# Variants of an antibody Fv against a DUF1456 protein

The target was the DUF1456 domain-containing protein of Gallibacterium anatis.

Target sequence: MSYKKTKNEIFGSLLFLTDIVYNEEILIDLLHQAGYENITKSKIRNWRKKDSGSFVPDFVLEVLLTFLFNLKKKNREKFSVLEVSEKSLD

Starting Fv, numbered sequentially along each chain: VH: EVQLVQSGAEVKKPGESLKISCKGSGYSDDSDLIGWVRQMPGKGLEWMGYILIDDGLIRYSEKFKVQVTISADKSISTAYLQWSSLKASDTAMYYCARDYDSDEYLQPFAVWGQGTLVTVSS VL: DIVMTQTPLSLSVTPGQPASISCRSSQSLLYNGVVNYLHWYLQKPGQSPQLLIYEASNRASGVPDRFSGSGSGTDFTLKISRVEAEDVGVYYCMQTLQLPLTFGQGTKVEIK

Backbone model:
Amino acid sequence: MSYKKTKNEIFGSLLFLTDIVYNEEILIDLLHQAGYENITKSKIRNWRKKDSGSFVPDFVLEVLLTFLFNLKKKNREKFSVLEVSEKSLD
Amino acid sequence: EVQLVQSGAEVKKPGESLKISCKGSGYSDDSDLIGWVRQMPGKGLEWMGYILIDDGLIRYSEKFKVQVTISADKSISTAYLQWSSLKASDTAMYYCARDYDSDEYLQPFAVWGQGTLVTVSS
Amino acid sequence: DIVMTQTPLSLSVTPGQPASISCRSSQSLLYNGVVNYLHWYLQKPGQSPQLLIYEASNRASGVPDRFSGSGSGTDFTLKISRVEAEDVGVYYCMQTLQLPLTFGQGTKVEIK
Repeated sequence: MSYKKTKNEIFGSLLFLTDIVYNEEILIDLLHQAGYENITKSKIRNWRKKDSGSFVPDFVLEVLLTFLFNLKKKNREKFSVLEVSEKSLD
Repeated sequence: EVQLVQSGAEVKKPGESLKISCKGSGYSDDSDLIGWVRQMPGKGLEWMGYILIDDGLIRYSEKFKVQVTISADKSISTAYLQWSSLKASDTAMYYCARDYDSDEYLQPFAVWGQGTLVTVSS
Repeated sequence: DIVMTQTPLSLSVTPGQPASISCRSSQSLLYNGVVNYLHWYLQKPGQSPQLLIYEASNRASGVPDRFSGSGSGTDFTLKISRVEAEDVGVYYCMQTLQLPLTFGQGTKVEIK
């Protein structure tokens, strides 16, 4: 179990969890929709690298997290009212 | 310099378990995404799934997700493909593959292991 | 799932002559008008697959310039300007636009 990841490691995990590992244009599109322009494929690729010296900006992680949460919302079969009620015993 | 080395060929009987391996070398600062590809005798290539070795995060092709288990040991840069109970229909060549990720381009499945032939027969 | 259909399934070519292989996808592989997530591989007899072309038209490192890829959207072509004996094998297209990743059924190229 890892309790600490670098920002670039978190970025790589988020690309995987959102299934956009191969499609950098989806990320560029998401960032553009969020009002962030001038993001290049070269920047994205540097953020994938653990020791490239270029750290992913926080706003990129925020956009990816928002996208991930929206994907999870569309697949909410695991989060019913009954399941939430049972977990409240903790 | 980037290489994937797979475990050797296997001859098995139906019902036996098996775990084959794919060890990587020459990559330390790239994402360690390893894909598994099946090629049945005389047939084409089929993507089975992939794993991000550092995190242990896995995606399966729906066809394969109940048939095999993909896993990894990041301490030795190794991915695994395993069956709990082999069937004759599991007879195939199994490849692992990874991407080449440069500053300018992402080249999917640019590096392949040599393959592991699995033969399952009575 | 995105279905990848290759034609022809088999091709016999005289050395020095051109060859052309088609790959058609069941849905567009062009994202945002910018990138086609279509790739070509060659599997020579008894060998692992090797990447030839990525993103429809870019040659991978070390691939001779007699190989070229073209097309966009749903229709893609791999061309070999002059087939050499070392080019024999099975050619596959593959898409990475979405999971599951899918390959075409392959095109066997032989020397006549």

All structures and all shifts in binding described here were predicted by computation, and none was confirmed by measurement.

Variant 1. Computed against the starting design, heavy-chain D55L/L106F was strongly negative for binding. Heavy-chain D55 had formed a salt bridge with target K5 and a hydrogen bond to target S13, while heavy-chain L106 had rested against target Y22. Leucine could supply neither polar interaction, and phenylalanine may have crowded the tyrosine. The variant could not be placed reliably on the target, and the effects of the two changes could not be separated.

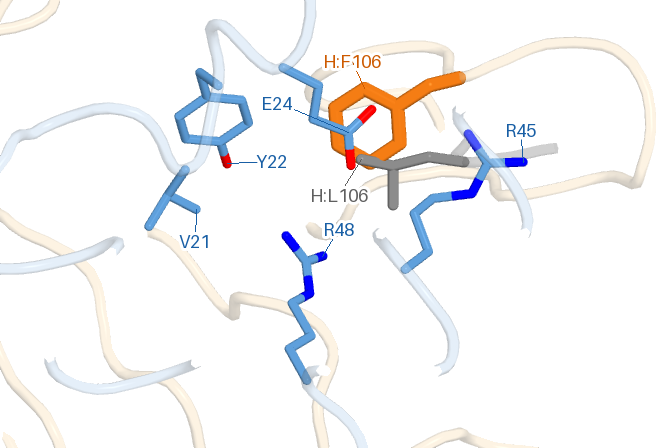
Heavy-chain L106F near target Y22, E24 and R45, with the old side chain in gray, the new one in orange and target residues in blue. In every panel, a dashed line is a polar contact in that particular model; the text counts only contacts that most of the models share.

Variant 2. The heavy-chain L106D change was predicted to spare affinity for the target. It exchanged packing against target Y22 for a salt bridge with target R45. Elsewhere, light-chain E55 paired with target K41, and heavy-chain R59 lost its packing against target D19. Gains and losses apparently balanced, so leucine did not seem essential here. The starting design was retained.

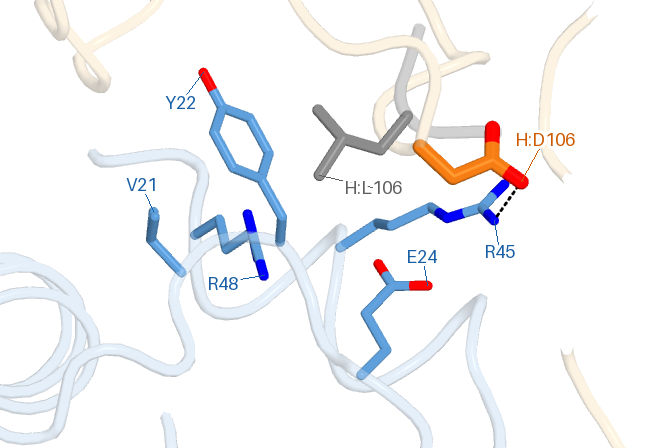
Heavy-chain L106D with target V21, Y22, E24, R45 and R48.

Variant 3. When it came to heavy-chain L52N, predicted binding got worse. The leucine had lain against target F16, and no dependable binding geometry emerged for its replacement. A polar amide was probably a poor substitute for a hydrocarbon side chain beside that aromatic ring.

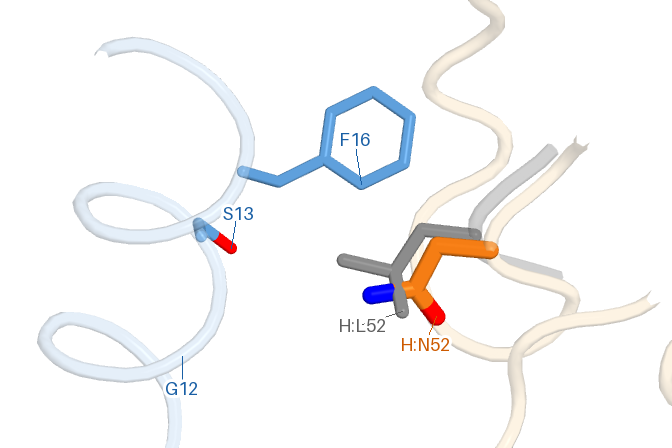
Heavy-chain L52N with target G12, S13 and F16.

Variant 4. The heavy-chain D30T form of the binder was predicted to grip the target more tightly. The aspartate had made no lasting contact, whereas threonine packed against target R48 and K49. Its neighbour, heavy-chain D29, also gained packing against target K49 and a hydrogen bond to the backbone of target D51. Arginine and lysine have long hydrocarbon stems beneath their charges, and threonine may have suited that surface. This variant became the best design so far.

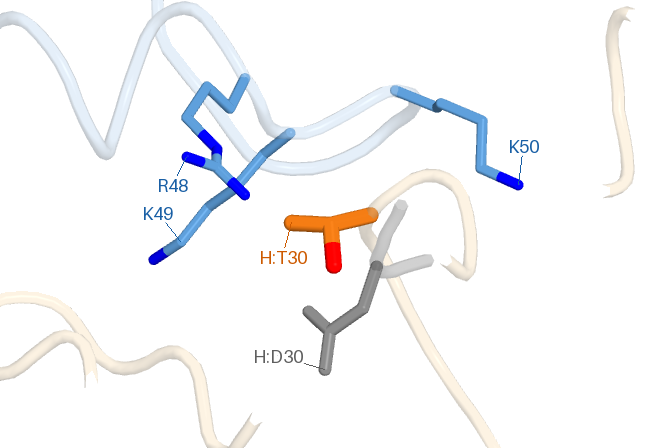
Heavy-chain D30T with target R48, K49 and K50.

Variant 5. As for light-chain Y31F/N32L, the modelled binder held the target far more loosely than the best design so far. Light-chain Y31 had packed against target E25, I26 and D29, and both original residues had formed hydrogen bonds to target D29. The changes kept an aromatic ring but removed both donors, plausibly leaving that carboxylate without partners. The new complex was too uncertain for its contacts to be assigned.

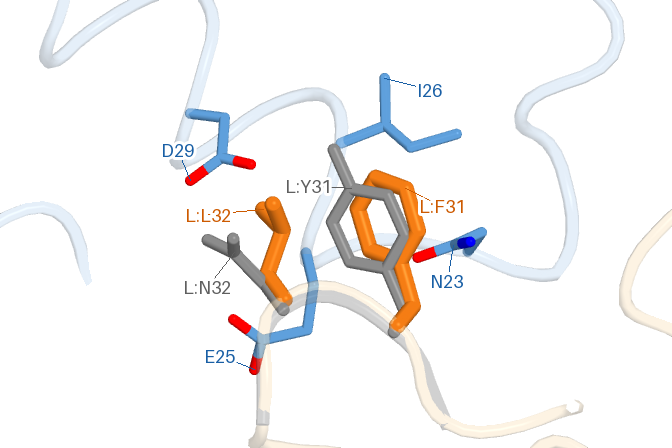
Light-chain Y31F/N32L, laid onto the earlier design's pose, with target N23, E25, I26 and D29.

Variant 6. In the computed comparison with the best design so far, heavy-chain Y50R/D55K was strongly negative for binding. Heavy-chain R50 still contacted target F16 and added a salt bridge with target D19. Heavy-chain K55 paired with target E9, replacing the aspartate's bonds to target K5 and S13. Two new ion pairs were thus not enough. Burying a charge beside F16 may have been costly, as may bringing a lysine near K5.

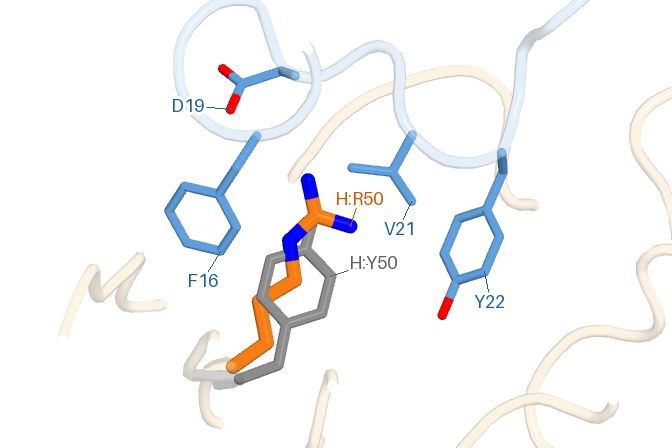
Heavy-chain Y50R with target F16, D19, V21 and Y22.

Variant 7. The heavy-chain I58T/Y105F changes boosted predicted affinity for the target. Both before and after, heavy-chain residue 58 only grazed target F16, and residue 105 only grazed target R45. The one difference elsewhere was that heavy-chain L57 lost its packing against target S13, so the contacts did not explain the gain. Both changes were carried forward with D30T in the best design so far.

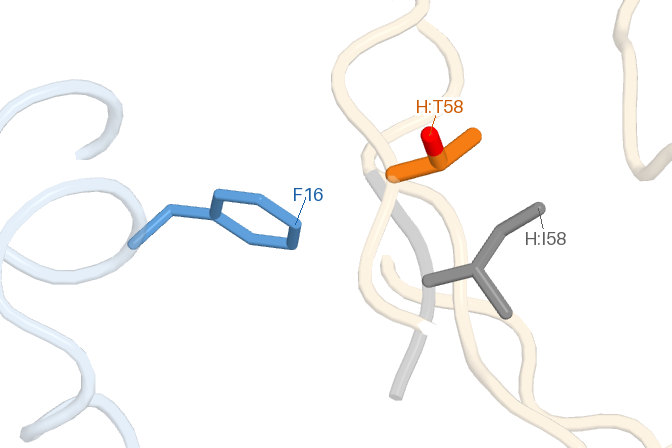
Heavy-chain I58T with target F16.

Variant 8. With heavy-chain S102N/light-chain E55L, predicted binding got worse. The serine had brushed target R45, the glutamate had held no persistent contact, and neither replacement engaged the target. Other contacts shifted: heavy-chain D101 moved its salt bridge from target R48 to R45, heavy-chain D29 lost a hydrogen bond to target S52, and heavy-chain Y50 gained packing against target Y22. The cost was probably indirect and could not be assigned to either change.

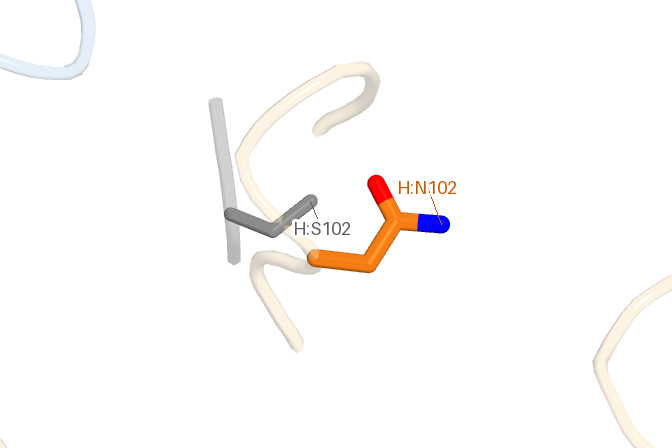
Heavy-chain S102N, with no target residue close enough to be drawn.

Variant 9. The light-chain E55W form was predicted to grip the target far less tightly. Tryptophan made only glancing contact with target Y22. Heavy-chain D101 gained a salt bridge with target R45 and light-chain Y37 a hydrogen bond to target N23, but light-chain V34 left target E25 and heavy-chain D29 lost its bond to the backbone of target D51. Together with variant 8, this suggested that a hydrophobic replacement for E55 disturbed the surrounding loops, even though the glutamate had no steady partner on the target.

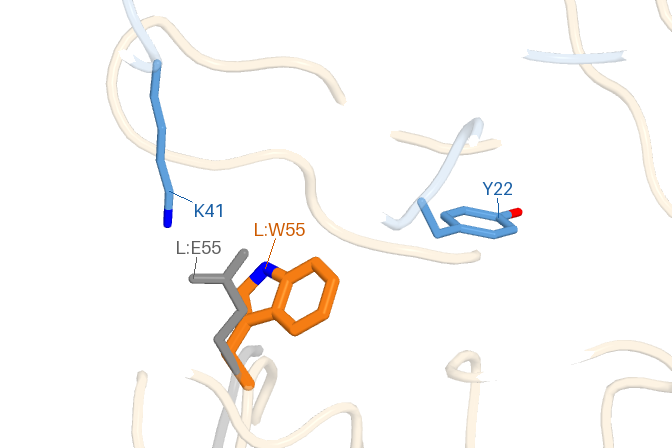
Light-chain E55W with target Y22 and K41.

Variant 10. As for heavy-chain D29E/F105S, the modelled binder held the target more tightly. Heavy-chain D29 had formed hydrogen bonds to target S52 and the backbone of target D51, but had sat close to the negative charge of D51. The longer glutamate gave up those bonds, escaped the repulsion and formed a salt bridge with target K49, while keeping its packing there and its backbone bond to target K50. Heavy-chain S105, like the phenylalanine, scarcely reached target R45. Heavy-chain L33 and L106 gained packing against target Y22 and E24, respectively. Better charge matching was a plausible cause, although neither change was tested alone. Both joined the best design so far.

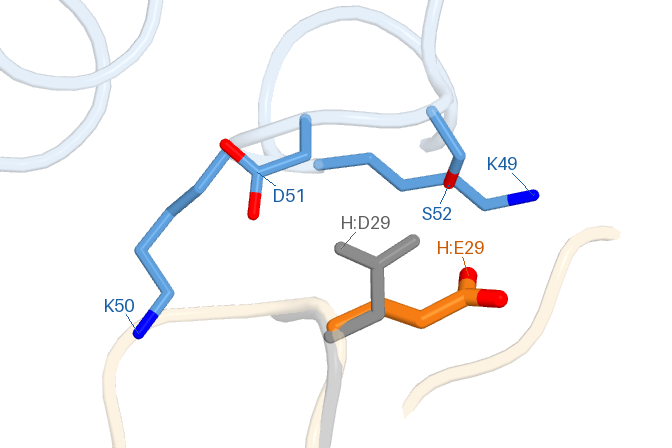
Heavy-chain D29E with target K49, K50, D51 and S52.

Variant 11. Computed against that design, heavy-chain L33F was strongly negative for binding. Leucine had fitted against target F16, V21 and Y22 together, whereas phenylalanine kept only F16 and V21. Heavy-chain Y50 and L106 lost their packing against target V21 and E24, respectively, and light-chain Y37 lost its hydrogen bond to the backbone of target E25. Losses across both chains suggested that the larger, rigid ring wedged into a space that leucine already filled.

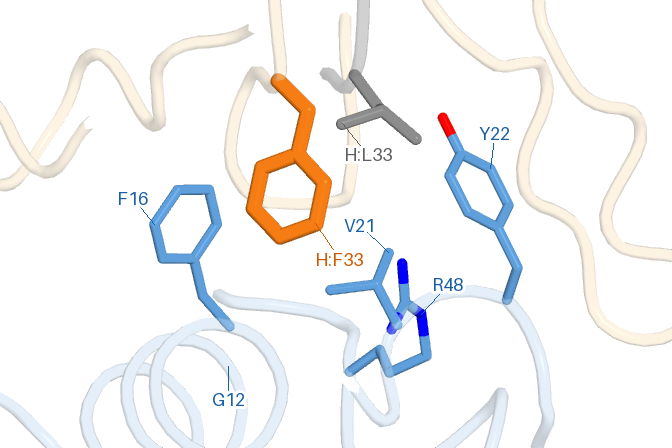
Heavy-chain L33F with target G12, F16, V21, Y22 and R48.

Variant 12. The heavy-chain S31A change left predicted affinity about the same. Serine had skirted target K50, and alanine lay just within reach of target R48 and K50, so the hydroxyl appeared to contribute little. Heavy-chain L106 lost its contact with target E24 at no evident cost. The change was not carried forward.

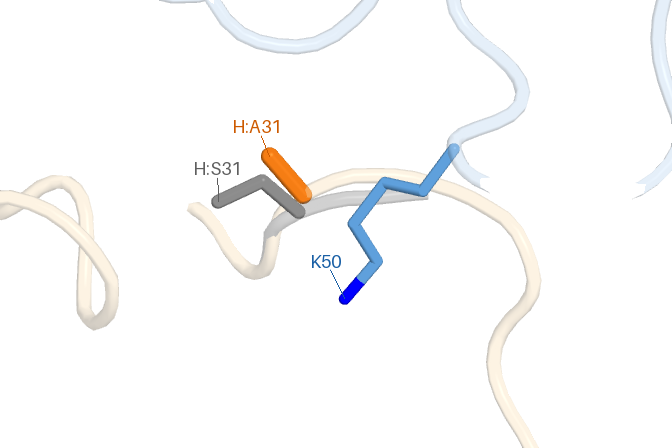
Heavy-chain S31A with target K50.

Variant 13. When it came to light-chain Y37R/L99H, predicted binding got much worse. Light-chain Y37 had packed against target N23 and bonded to the backbone of target E25. Arginine kept that packing, formed hydrogen bonds to target N23 and the backbone of target Y22, and made a salt bridge with E25. Histidine lay against target D19, as leucine had. The heavy chain gained contacts with target R45 and S13, but its L33, Y50 and R59 lost contacts with target Y22, V21 and L17, respectively. The added polar bonds may have come at the expense of the central fit.

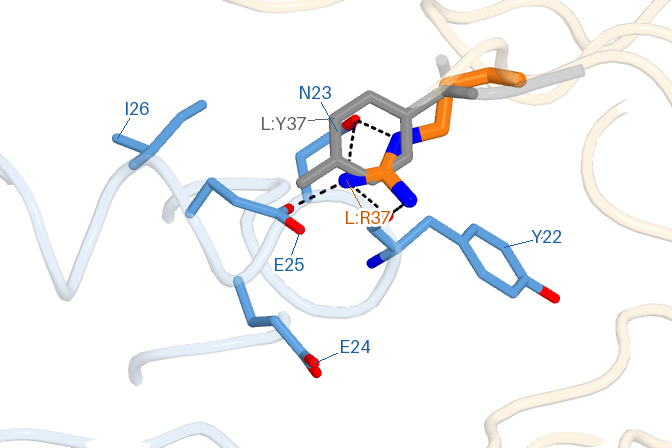
Light-chain Y37R with target Y22, N23, E24, E25 and I26.

Variant 14. The heavy-chain L33Y/light-chain N32H form was predicted to grip the target far less tightly. Tyrosine kept the packing against target F16 and V21 and added a hydrogen bond to the backbone of target G12, while histidine turned a marginal contact with target D29 into a hydrogen bond. Yet, as with L33F, heavy-chain residues 33, 50 and 106 parted from target Y22, V21 and E24, respectively, although heavy-chain Y50 and light-chain L101 now reached Y22. The resemblance pointed to excess bulk at position 33, with the role of the histidine unresolved.

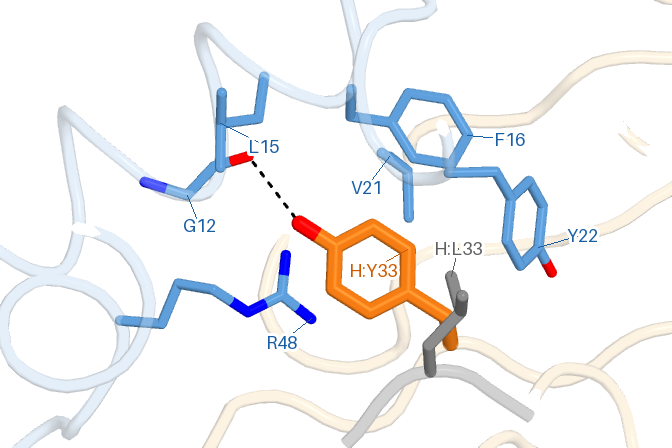
Heavy-chain L33Y with target G12, F16, V21 and Y22.

Variant 15. As for heavy-chain D103S/light-chain V34I, the modelled binder held the target about as tightly as the best design so far. Serine gave up the aspartate's salt bridge with target K49 and its backbone hydrogen bond to target R45, leaving only light contacts. Isoleucine packed against target E25 as valine had, and heavy-chain Y27 gained a hydrogen bond to target D51. The lost bonds were presumably minor or offset, and neither change was kept.

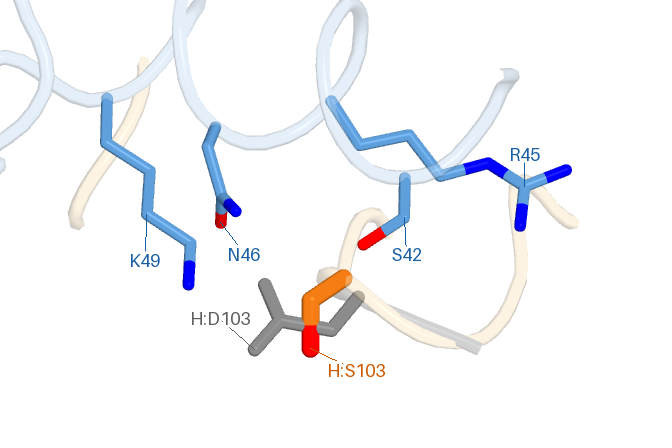
Heavy-chain D103S with target S42, R45, N46 and K49.

Variant 16. Computed against the best design so far, heavy-chain Y50D/D103G was strongly negative for binding. Heavy-chain D50 retained contact with target F16 but not V21, and glycine kept the backbone bond to target R45 without the salt bridge to target K49. Heavy-chain D101 switched from target R48 to R45, while heavy-chain R59 and D99 lost their hydrogen bonds to target L17 and Y22, respectively. Since variant 15 had tolerated the loss of D103, the likelier cause was a short, charged side chain on the hydrophobic patch, although glycine may also have loosened its loop.

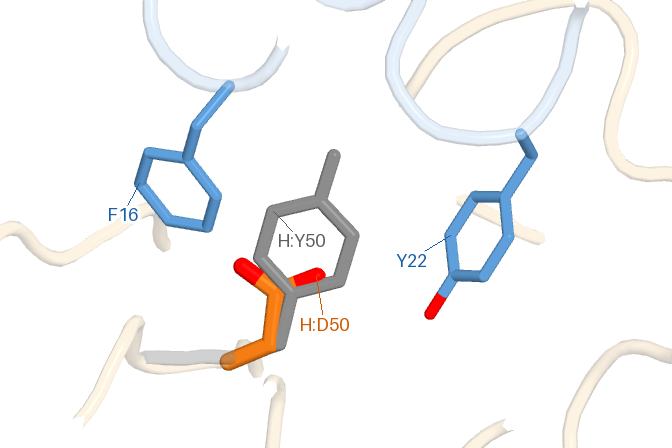
Heavy-chain Y50D, with the old binder laid onto the new pose, beside target F16 and Y22.

The best design overall was variant 10, which differed from the start by heavy-chain D29E/D30T/I58T/Y105S. It ranked far above the start in predicted binding, and its interface was modelled with confidence.

Final Fv sequence: VH: EVQLVQSGAEVKKPGESLKISCKGSGYSETSDLIGWVRQMPGKGLEWMGYILIDDGLTRYSEKFKVQVTISADKSISTAYLQWSSLKASDTAMYYCARDYDSDESLQPFAVWGQGTLVTVSS VL: DIVMTQTPLSLSVTPGQPASISCRSSQSLLYNGVVNYLHWYLQKPGQSPQLLIYEASNRASGVPDRFSGSGSGTDFTLKISRVEAEDVGVYYCMQTLQLPLTFGQGTKVEIK

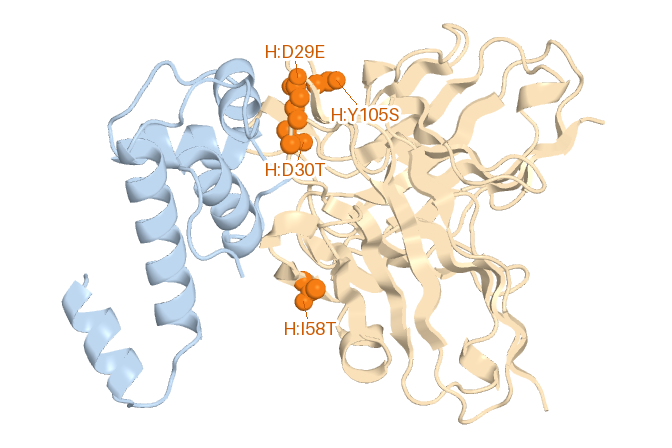
The whole final complex, with the target in pale blue, the binder in pale orange and the side chains that differ from the start as orange spheres.

The predictions favored a close, largely nonpolar fit over target F16, V21 and Y22. Heavy-chain L33, Y50, L52 and L57 gathered around F16, while heavy-chain D99, L106 and P108 and light-chain T96 met Y22. Among the side chains tried, the heavy chain did best with leucine at positions 33 and 52 and tyrosine at 50.

Around this centre, the predictions favored complementary charges and hydrogen bonds. Acidic heavy-chain E29, D54, D55 and D101 faced target K49, K50, K5 and R48, respectively, and the small, neutral heavy-chain T30 lay against R48 and K49. Heavy-chain R59 paired with target D19, and light-chain Y31 and Y37 offered hydrogen bonds to target D29 and the backbone of target E25. Heavy-chain positions 31, 103 and 106 and light-chain position 34 allowed some variation.

The predictions argued against aromatic bulk at heavy-chain position 33, polar or charged replacements at heavy-chain positions 50 and 52, and hydrophobic replacements for light-chain E55. Variants that removed the polar partners of target K5 or D29 also fared poorly. An added salt bridge or hydrogen bond did not rescue predicted binding where the central packing had been disturbed.